# Fitting a nanobody to a lipocalin-like protein

How can a binder cover aromatic and aliphatic side chains without stranding the charged groups between them? The target, a lipocalin-like domain-containing protein from Sphingobacteriales, poses this problem across strands and loops rich in tyrosine and glutamate.

Target sequence: MKIKMPSIKQVGILLGGFLFCSFQNQPSLKGTWEFVGGIYNGKKEGAPTEYALHRKYNITGYEAFAIEKGYKTQKYEAGNYVFKGDTCVDTETFSAQPSKITNIPIHYIYTLKNDTLTLKGTLPTGMKVEEYWRKMK

Starting nanobody: QVQLVETGGGLVQPGGSLRLSCTASGFEYRIIFATWYRQAPGKQRELVAVISVVPRITNYTDSVRGRFTISRDNTKNMVYLQMNSLKPEDTAVYYCNVNNVESWGQGTQVTVSS

Predicted structure:
Amino acid sequence: MKIKMPSIKQVGILLGGFLFCSFQNQPSLKGTWEFVGGIYNGKKEGAPTEYALHRKYNITGYEAFAIEKGYKTQKYEAGNYVFKGDTCVDTETFSAQPSKITNIPIHYIYTLKNDTLTLKGTLPTGMKVEEYWRKMK
Amino acid sequence: QVQLVETGGGLVQPGGSLRLSCTASGFEYRIIFATWYRQAPGKQRELVAVISVVPRITNYTDSVRGRFTISRDNTKNMVYLQMNSLKPEDTAVYYCNVNNVESWGQGTQVTVSS
């Protein structure tokens, strides 16, 4: 269902329209991001040292991979995401690991700053999560 | 092609400890996550412990939390389950799995009996 936007006229006066009608595109996560660490129930954890963890986002979904030179890349998670104001709602649809959150929407407060995505939330299990992902080129 | 071998089981008294090991052969991947399961006679196999792709993040079924510790040795491609304060209800065959491979080992019997 498309939200009907106010009629924004592309006229020579669009200067006023753009200046007063600040339609912000929802931030795009599209691209590949590398895990650089997190905080789990207040405990800091660095990124793994043997392999990199990547999230590849498309317009509505993501896939997560473990990547190590000399080894076959392994997909370990996939899901969907949608923005709602200052939150990113992730719904995991696939996990290679046993998971208690598959098909459960998780509401993360997100920040996009200096090519870093921060996701902060509380899982249904009660675990407090803050994760840091850096945009890859 | 992947073969999983569990070792370290045995007979112990209540309150005792055991350390289980999981070795994978024919496995061409780095272990990036691992699980321990157990199966008591007449029961379904149940999840016991998980170590995630972020290696220090672990989770446990409620009945073993605080008593069992899953760990991984990155240099040996091995997985461990340290079992402390063992109880008779922990009696089961214990199985490991790594990276969700479809193979299963024979397991290792843990018997906790006075």
């Amino acid at each position: 269902m498309k939200i009907k936007m106010p009629s924004i006229k592309q006229v020579g006066i669009l200067l006023g329209g753009f200046l007063f009608c600040s339609f912000q595109n929802q931030p795009s996560l599209k691209g590949t991001w590398e895990f650089v660490g997190g905080i789990y129930n207040g405990k800091k954890e660095g990124a793994p040292t043997e392999y990199a963890l990547h999230r590849k986002y498309n317009i509505t979904g993501y896939e997560a991979f473990a990547i190590e030179k000399g080894y076959k890349t392994q997909k370990y998670e996939a899901g969907n995401y949608v923005f709602k104001g200052d939150t990113c709602v992730d719904t995991e649809t696939f996990s290679a690991q046993p998971s208690k959150i598959t098909n459960i929407p998780i509401h993360y407060i997100y920040t996009l700053k200096n090519d870093t995505l921060t996701l902060k939330g509380t899982l249904p299990t009660g675990m407090k999560v803050e994760e840091y992902w850096r945009k890859m080129k | 092609q992947v073969q999983l071998v569990e070792t370290g089981g045995g007979l112990v008294q209540p309150g005792g400890s055991l350390r289980l090991s999981c070795t994978a052969s024919g496995f061409e991947y780095r272990i990036i996550f691992a699980t321990w399961y157990r199966q008591a006679p007449g029961k379904q196999r149940e999840l016991v412990a998980v170590i995630s792709v972020v290696p220090r993040i672990t989770n446990y079924t409620d009945s073993v939390r605080g008593r069992f510790t899953i760990s991984r040795d990155n240099t040996k491609n091995m997985v461990y389950l340290q079992m402390n304060s063992l109880k008779p209800e922990d009696t089961a065959v214990y199985y490991c799995n790594v990276n969700n491979v479809e193979s299963w080992g024979q397991g290792t019997q843990v018997t906790v009996s006075s």

Every structure and outcome here reflects a prediction of the interface, not a laboratory measurement. Each design is made from the template, the best sequence so far, and compared with it. Mutations are always in the binder, and numbering is sequential along each chain, with no antibody scheme.

## 1. F33Y/V54I

In CDR1, Phe33 rests on target Ala96 and Gln97; in CDR2, Val54 touches target Phe35. The F33Y/V54I variant is predicted to lose affinity. Tyr33 adds a hydrogen bond to the Ala96 backbone and Ile54 reaches target Tyr40, gains that do not explain the decline.

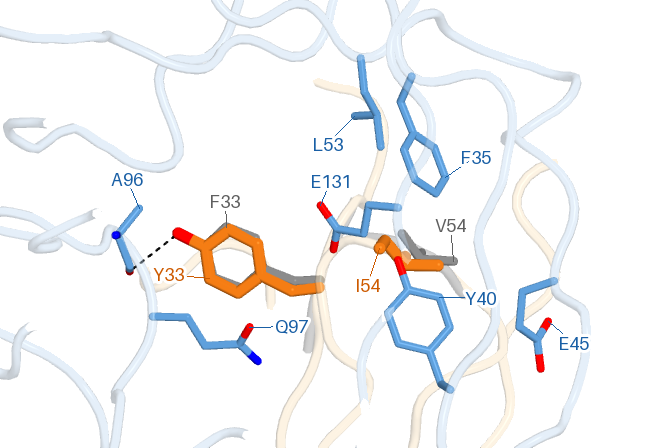
F33Y/V54I near target Phe35, Tyr40, Ala96 and Gln97, with old side chains gray, new ones orange and target residues blue. Here and below, any dashes link polar atoms that lie close in one sampled model; the text counts only contacts that most of the models share.

## 2. T35F/I57L

Thr35 in CDR1 touches target Pro98, and Ile57 in CDR2 touches target Tyr40. Modelled binding deteriorates sharply. The nanobody shifts, with Phe35 against target Gln97 and Leu57 only grazing it. The bulky ring may force this move.

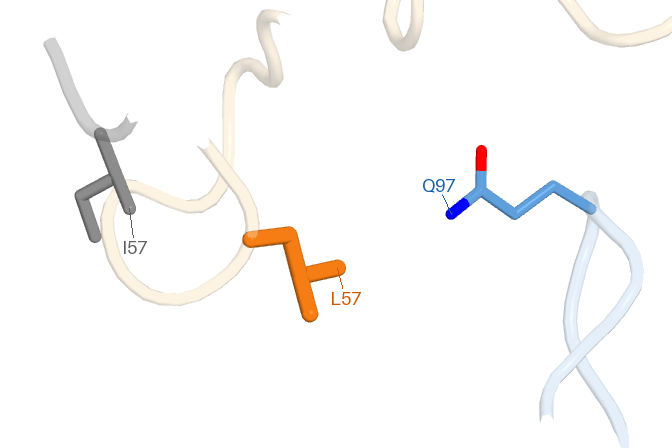
I57L near target Gln97, with the old binder laid onto the new pose.

## 3. Y29G/I57T

Tyr29 in CDR1 lies against target Lys72 and Gln74, while Ile57 meets target Tyr40. Following Y29G/I57T, the complex is predicted to be far less stable. No reliable pose emerges, plausibly because both loops give up packing surface.

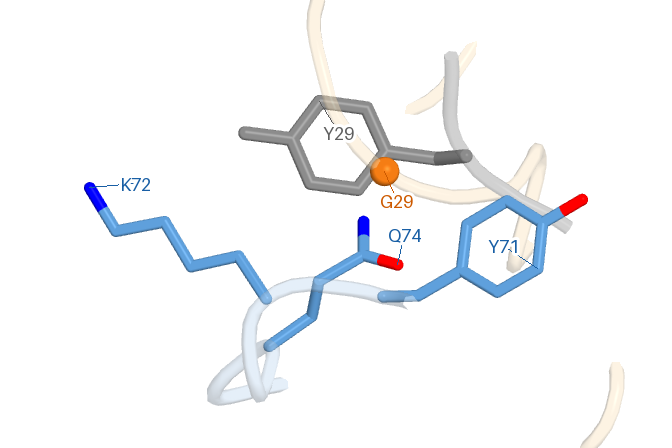
Y29G near target Tyr71, Lys72 and Gln74.

## 4. R30K/I57L

Arg30 in CDR1 forms a salt bridge with target Glu68 and contacts Glu50, Tyr51, Tyr71 and Gln74; binder Ile57 sits on target Tyr40. This variant gains predicted affinity and becomes the template.

Lys30 keeps the salt bridge in a shifted pose. Leu57 nestles against target Tyr76 and Gln97, making a backbone hydrogen bond to the latter. Leucine branches farther from the backbone than isoleucine, which may suit this spot. However, I57L also appeared in design 2, so it cannot take sole credit.

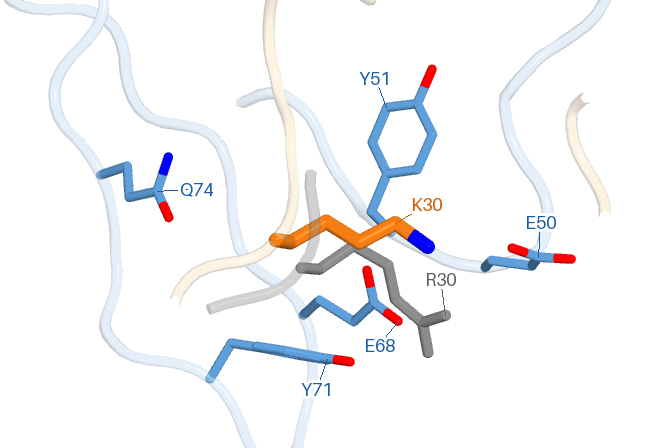
R30K near target Glu50, Tyr51, Glu68, Tyr71 and Gln74.

## 5. S52Q/P55L

In CDR2, Ser52 hydrogen-bonds to target Gln97, and Pro55 touches target Tyr40 and Glu45. Computed binding falls steeply, leaving no dependable pose. Glutamine may crowd the interface, or losing proline may loosen the loop.

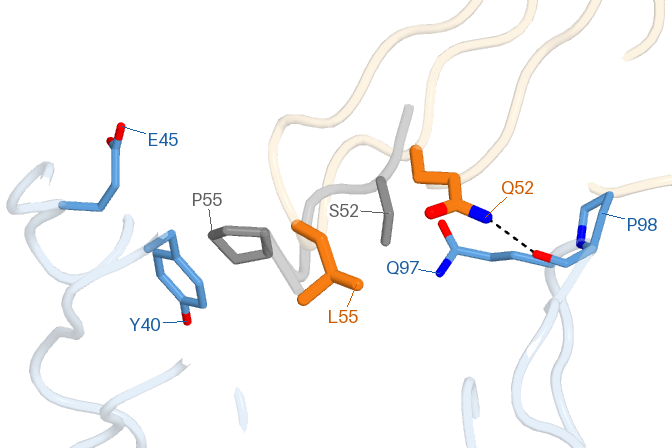
S52Q/P55L near target Tyr40, Glu45 and Gln97.

## 6. V54R/N59G

Val54 now contacts target Leu53 and Tyr76, while Asn59 in CDR2 brushes target Lys100 and Thr125. After these mutations, the modelled complex is much less stable. Arg54 pairs with target Glu77 and Glu131 but approaches the positive target Arg55, and binder Arg56 loses its Glu131 bridge. Gly59 makes no lasting contact. Repulsion and competition for the acids may outweigh the new salt bridges.

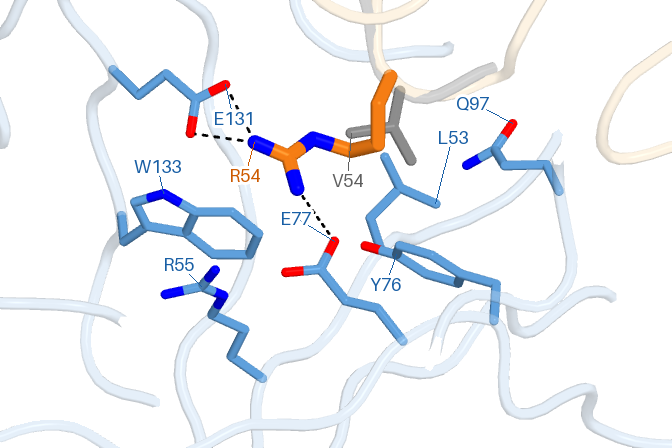
V54R near target Arg55, Glu77 and Glu131.

## 7. L57K/N59K

Leu57 lies on target Tyr76 and Gln97, and Asn59 skims target Lys100. The variant is expected to lose affinity. Lys57 forms salt bridges with target Glu77 and Glu92 but leaves Tyr76, and Lys59 finds no steady partner. Stripping water from charged groups is costly, and the bridges may not repay both that and the lost packing.

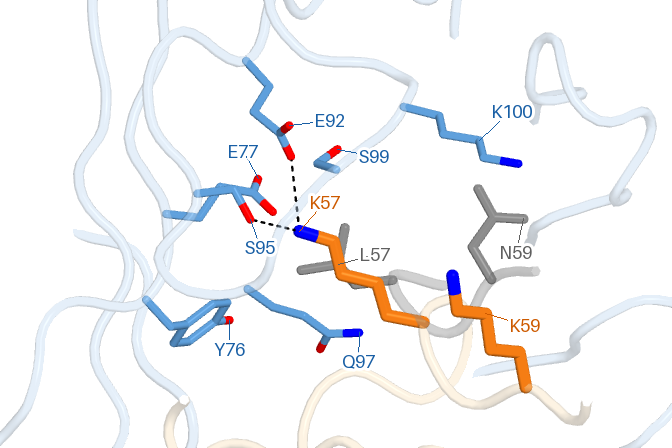
L57K/N59K near target Tyr76, Glu77, Glu92 and Lys100.

## 8. F33Y/R56E

Phe33 covers target Ala96 through Pro98. Arg56 in CDR2 lies along target Tyr40 and Val129 and bridges to Glu77 and Glu131. Predicted binding deteriorates greatly, and the pose becomes uncertain. An acid facing two acids is the likelier culprit, although Tyr33 may contribute.

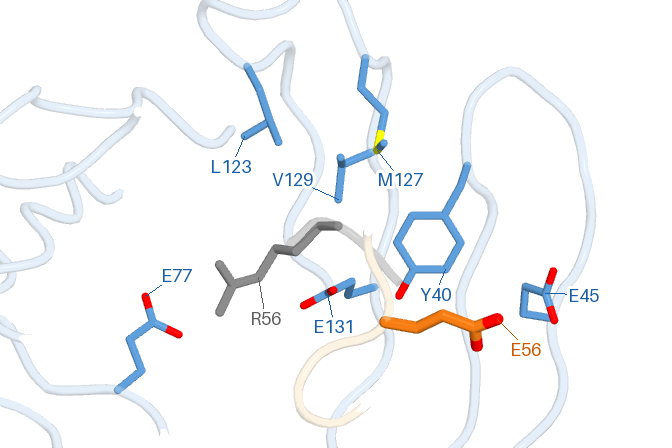
R56E near target Tyr40, Glu77 and Glu131, with the variant laid onto the template's pose.

## 9. Y29G/L57I

Tyr29 leans on target Lys72 and Gln74, and Leu57 on target Tyr76 and Gln97. With both replaced, the computed complex is far less stable and has no well-defined arrangement. The echo of design 3 suggests that Tyr29 matters, though position 57 changes both times.

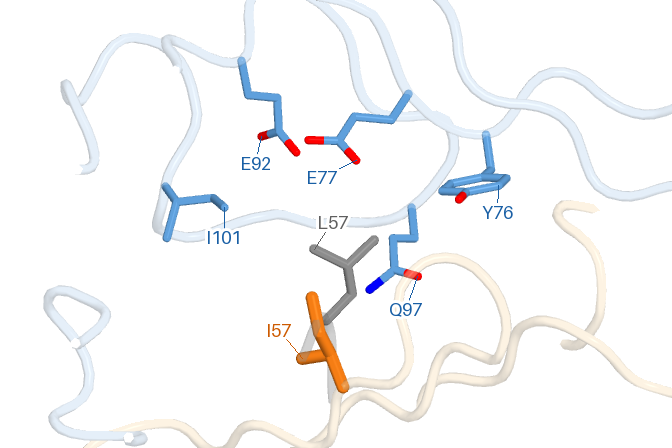
L57I near target Tyr76 and Gln97, with the variant laid onto the template's pose.

## 10. R56E/L57I

Arg56 pairs with target Glu77 and Glu131, while its neighbor Leu57 covers target Tyr76. The variant suffers a large loss of predicted affinity and cannot be placed reliably. As in design 8, charge reversal is a plausible cause, but it is never tested alone.

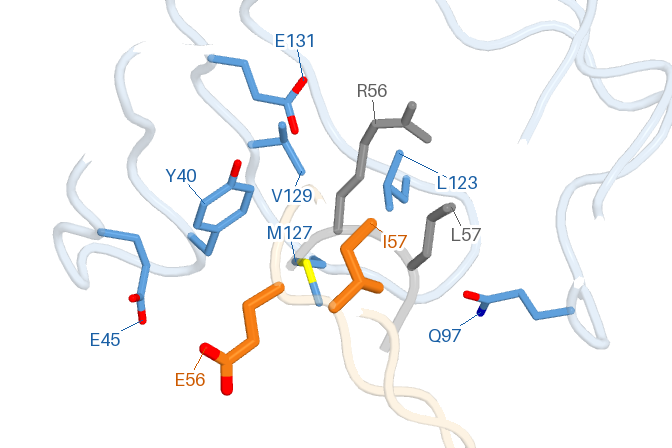
R56E/L57I near target Tyr40, Gln97 and Glu131, with the variant laid onto the template's pose.

## 11. L57K/N100Y

Leu57 contacts target Tyr76 and Gln97; Asn100 in CDR3 just reaches target Ala96. Modelled binding weakens relative to the template. Lys57 again trades Tyr76 for salt bridges with target Glu77 and Glu92, while Tyr100 holds no consistent contact. This reinforces the suspicion that the trade is a poor one.

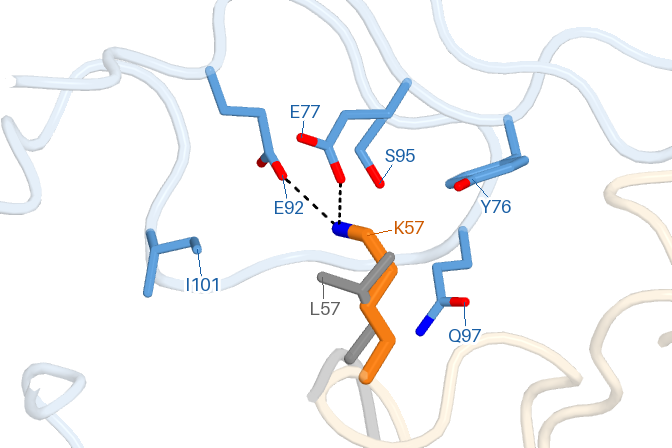
L57K near target Tyr76, Glu77, Glu92 and Gln97.

## 12. V50N/L57H

Val50 in CDR2 and Leu57 both touch target Gln97, and the leucine also meets Tyr76. Following V50N/L57H, predicted stability drops sharply. Asn50 lies against target Pro98 and His57 against target Tyr40. Both leave Gln97, suggesting that these more polar side chains hold that loop poorly.

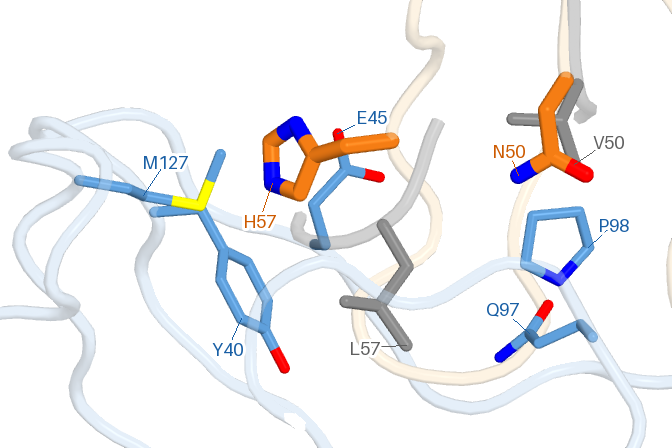
V50N/L57H near target Tyr40, Gln97 and Pro98, with the old binder laid onto the new pose.

## 13. F33W/V50A

Phe33 spans target Ala96 through Pro98, and Val50 adjoins Gln97 in the same loop. The variant is predicted to lose much affinity. Trp33 extends to target Gln74 and Tyr76, but binder Lys30 loses its backbone hydrogen bond to Gln74, and Ala50 hardly reaches Gln97. Tryptophan may be too large, alanine too small, or both.

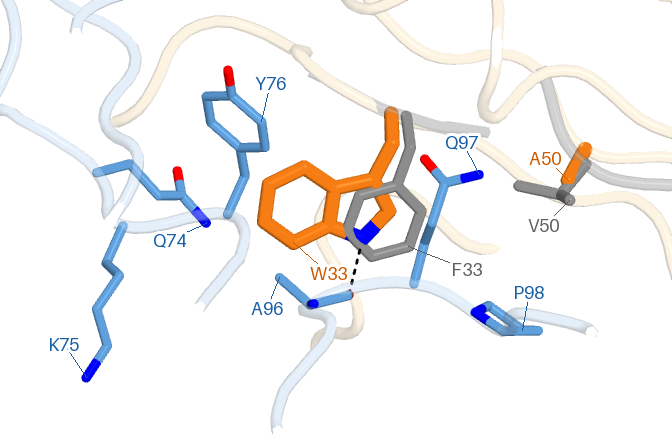
F33W/V50A near target Gln74, Tyr76, Ala96 and Gln97.

## 14. Y29N/L57F

Tyr29 rests against target Lys72 and Gln74, and Leu57 against target Tyr76 and Gln97. Computed binding deteriorates severely, with no trustworthy pose. Asparagine may be unable to replace the tyrosine's broad face, and phenylalanine may overfill the leucine's space.

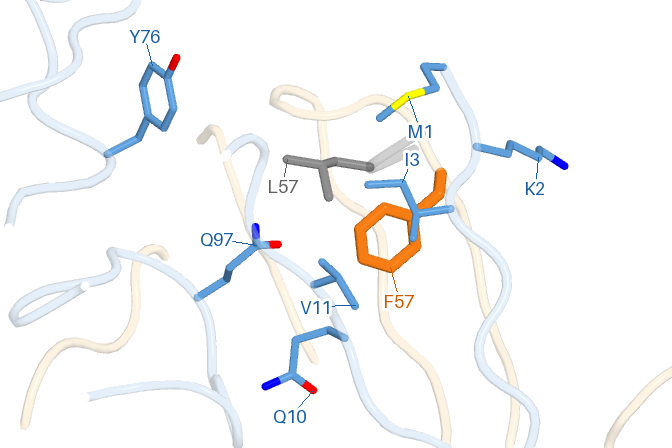
L57F with target residues including Tyr76 and Gln97.

## 15. V54I/L57Y

Val54 touches target Leu53 and Tyr76, sharing the latter with binder Leu57. After V54I/L57Y, the modelled complex is less stable. Ile54 keeps both contacts, whereas Tyr57 leaves Tyr76 and hydrogen-bonds to target Glu77 and Glu92. As with lysine, reaching these acids seems insufficient compensation.

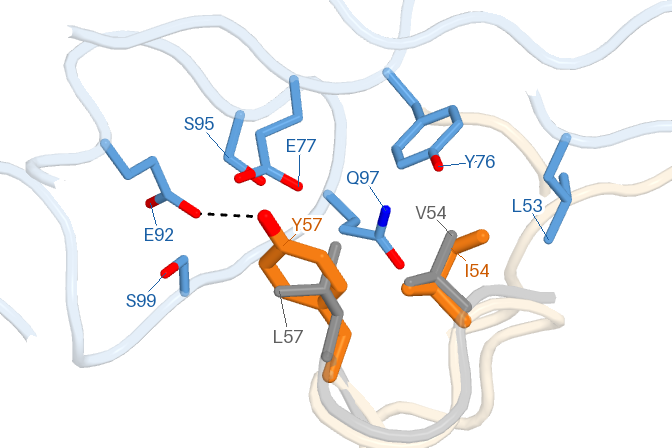
V54I/L57Y near target Leu53, Tyr76, Glu77 and Glu92.

## 16. F33M/S52G

Phe33 lies over target Ala96 through Pro98, and Ser52 hydrogen-bonds to target Gln97. The variant gains predicted affinity and becomes the template.

Met33 retains Ala96 and Gln97, while Gly52 scarcely meets Gln97. Binder Lys30 gives up its salt bridge with target Glu68 and settles against Glu50 and Tyr51. A flexible methionine and a tiny glycine may ease the fit around Gln97, but the contacts give no clear explanation, and neither mutation is isolated.

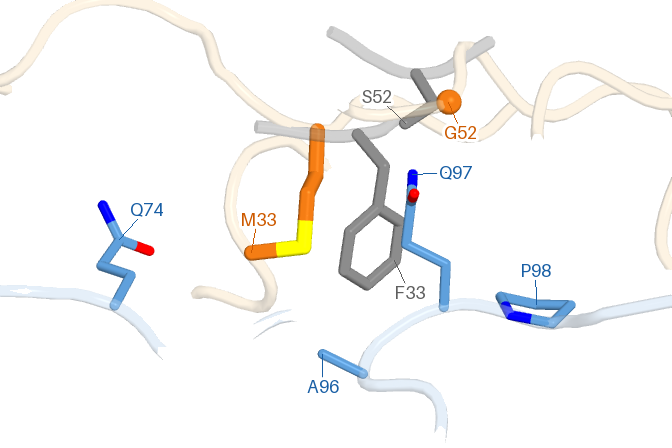
F33M/S52G near target Ala96, Gln97 and Pro98.

## 17. V54I/R56K

Val54 now only grazes target Phe35, Leu53, Tyr76 and Glu131, while Arg56 still bridges to target Glu77 and Glu131. Predicted binding falls far below the template's. In a shifted pose, Ile54 meets target Phe35, and Lys56 touches target Glu45 with neither bridge retained. Positive charge alone may not replace arginine's broad, hydrogen-bonding guanidinium group, though V54I also accompanies two earlier losses.

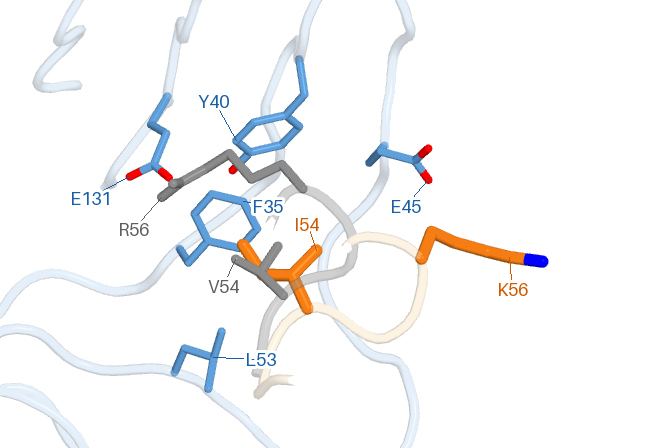
V54I/R56K near target Phe35, Glu45 and Glu131, with the old binder laid onto the new pose.

## What this target asks of a binder

Design 16 is the best overall. It carries R30K/F33M/S52G/I57L and is predicted to bind far better than the starting nanobody, through a confidently modelled interface.

Final sequence: QVQLVETGGGLVQPGGSLRLSCTASGFEYKIIMATWYRQAPGKQRELVAVIGVVPRLTNYTDSVRGRFTISRDNTKNMVYLQMNSLKPEDTAVYYCNVNNVESWGQGTQVTVSS

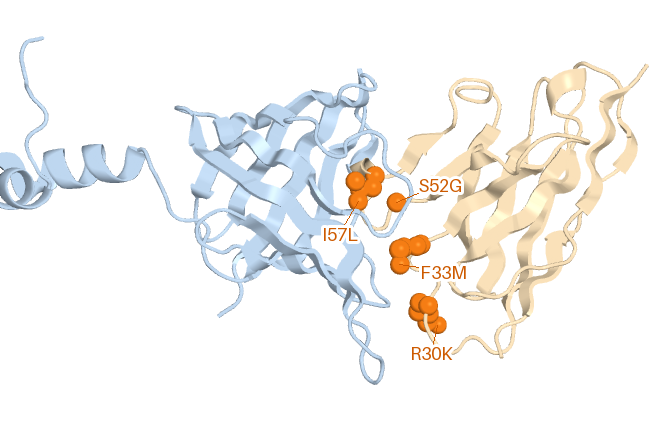
The final complex, with the target pale blue, the binder pale orange and side chains that differ from the start as orange spheres.

Because mutations come in pairs, preferences at single positions remain inferences. In CDR2, the predictions favor arginine at 56 to bridge target Glu77 and Glu131, and leucine at 57 to cover target Tyr76. Compact nonpolar residues support them: Val50 on target Gln97 and Pro98, Val53 on target Leu53 and Tyr76, and Pro55 on target Tyr40. In CDR1, they favor tyrosine at 29 beside target Tyr71 and lysine at 30 along target Glu50, Tyr51 and Glu68. Around target Gln97, they favor flexible Met33 together with Gly52.

The predictions argue against shrinking binder residue 29, placing an acid at 56, or adding bulk at 33, 35, 52 or 54. They also disfavor giving up the leucine's packing at 57 for extra salt bridges or hydrogen bonds.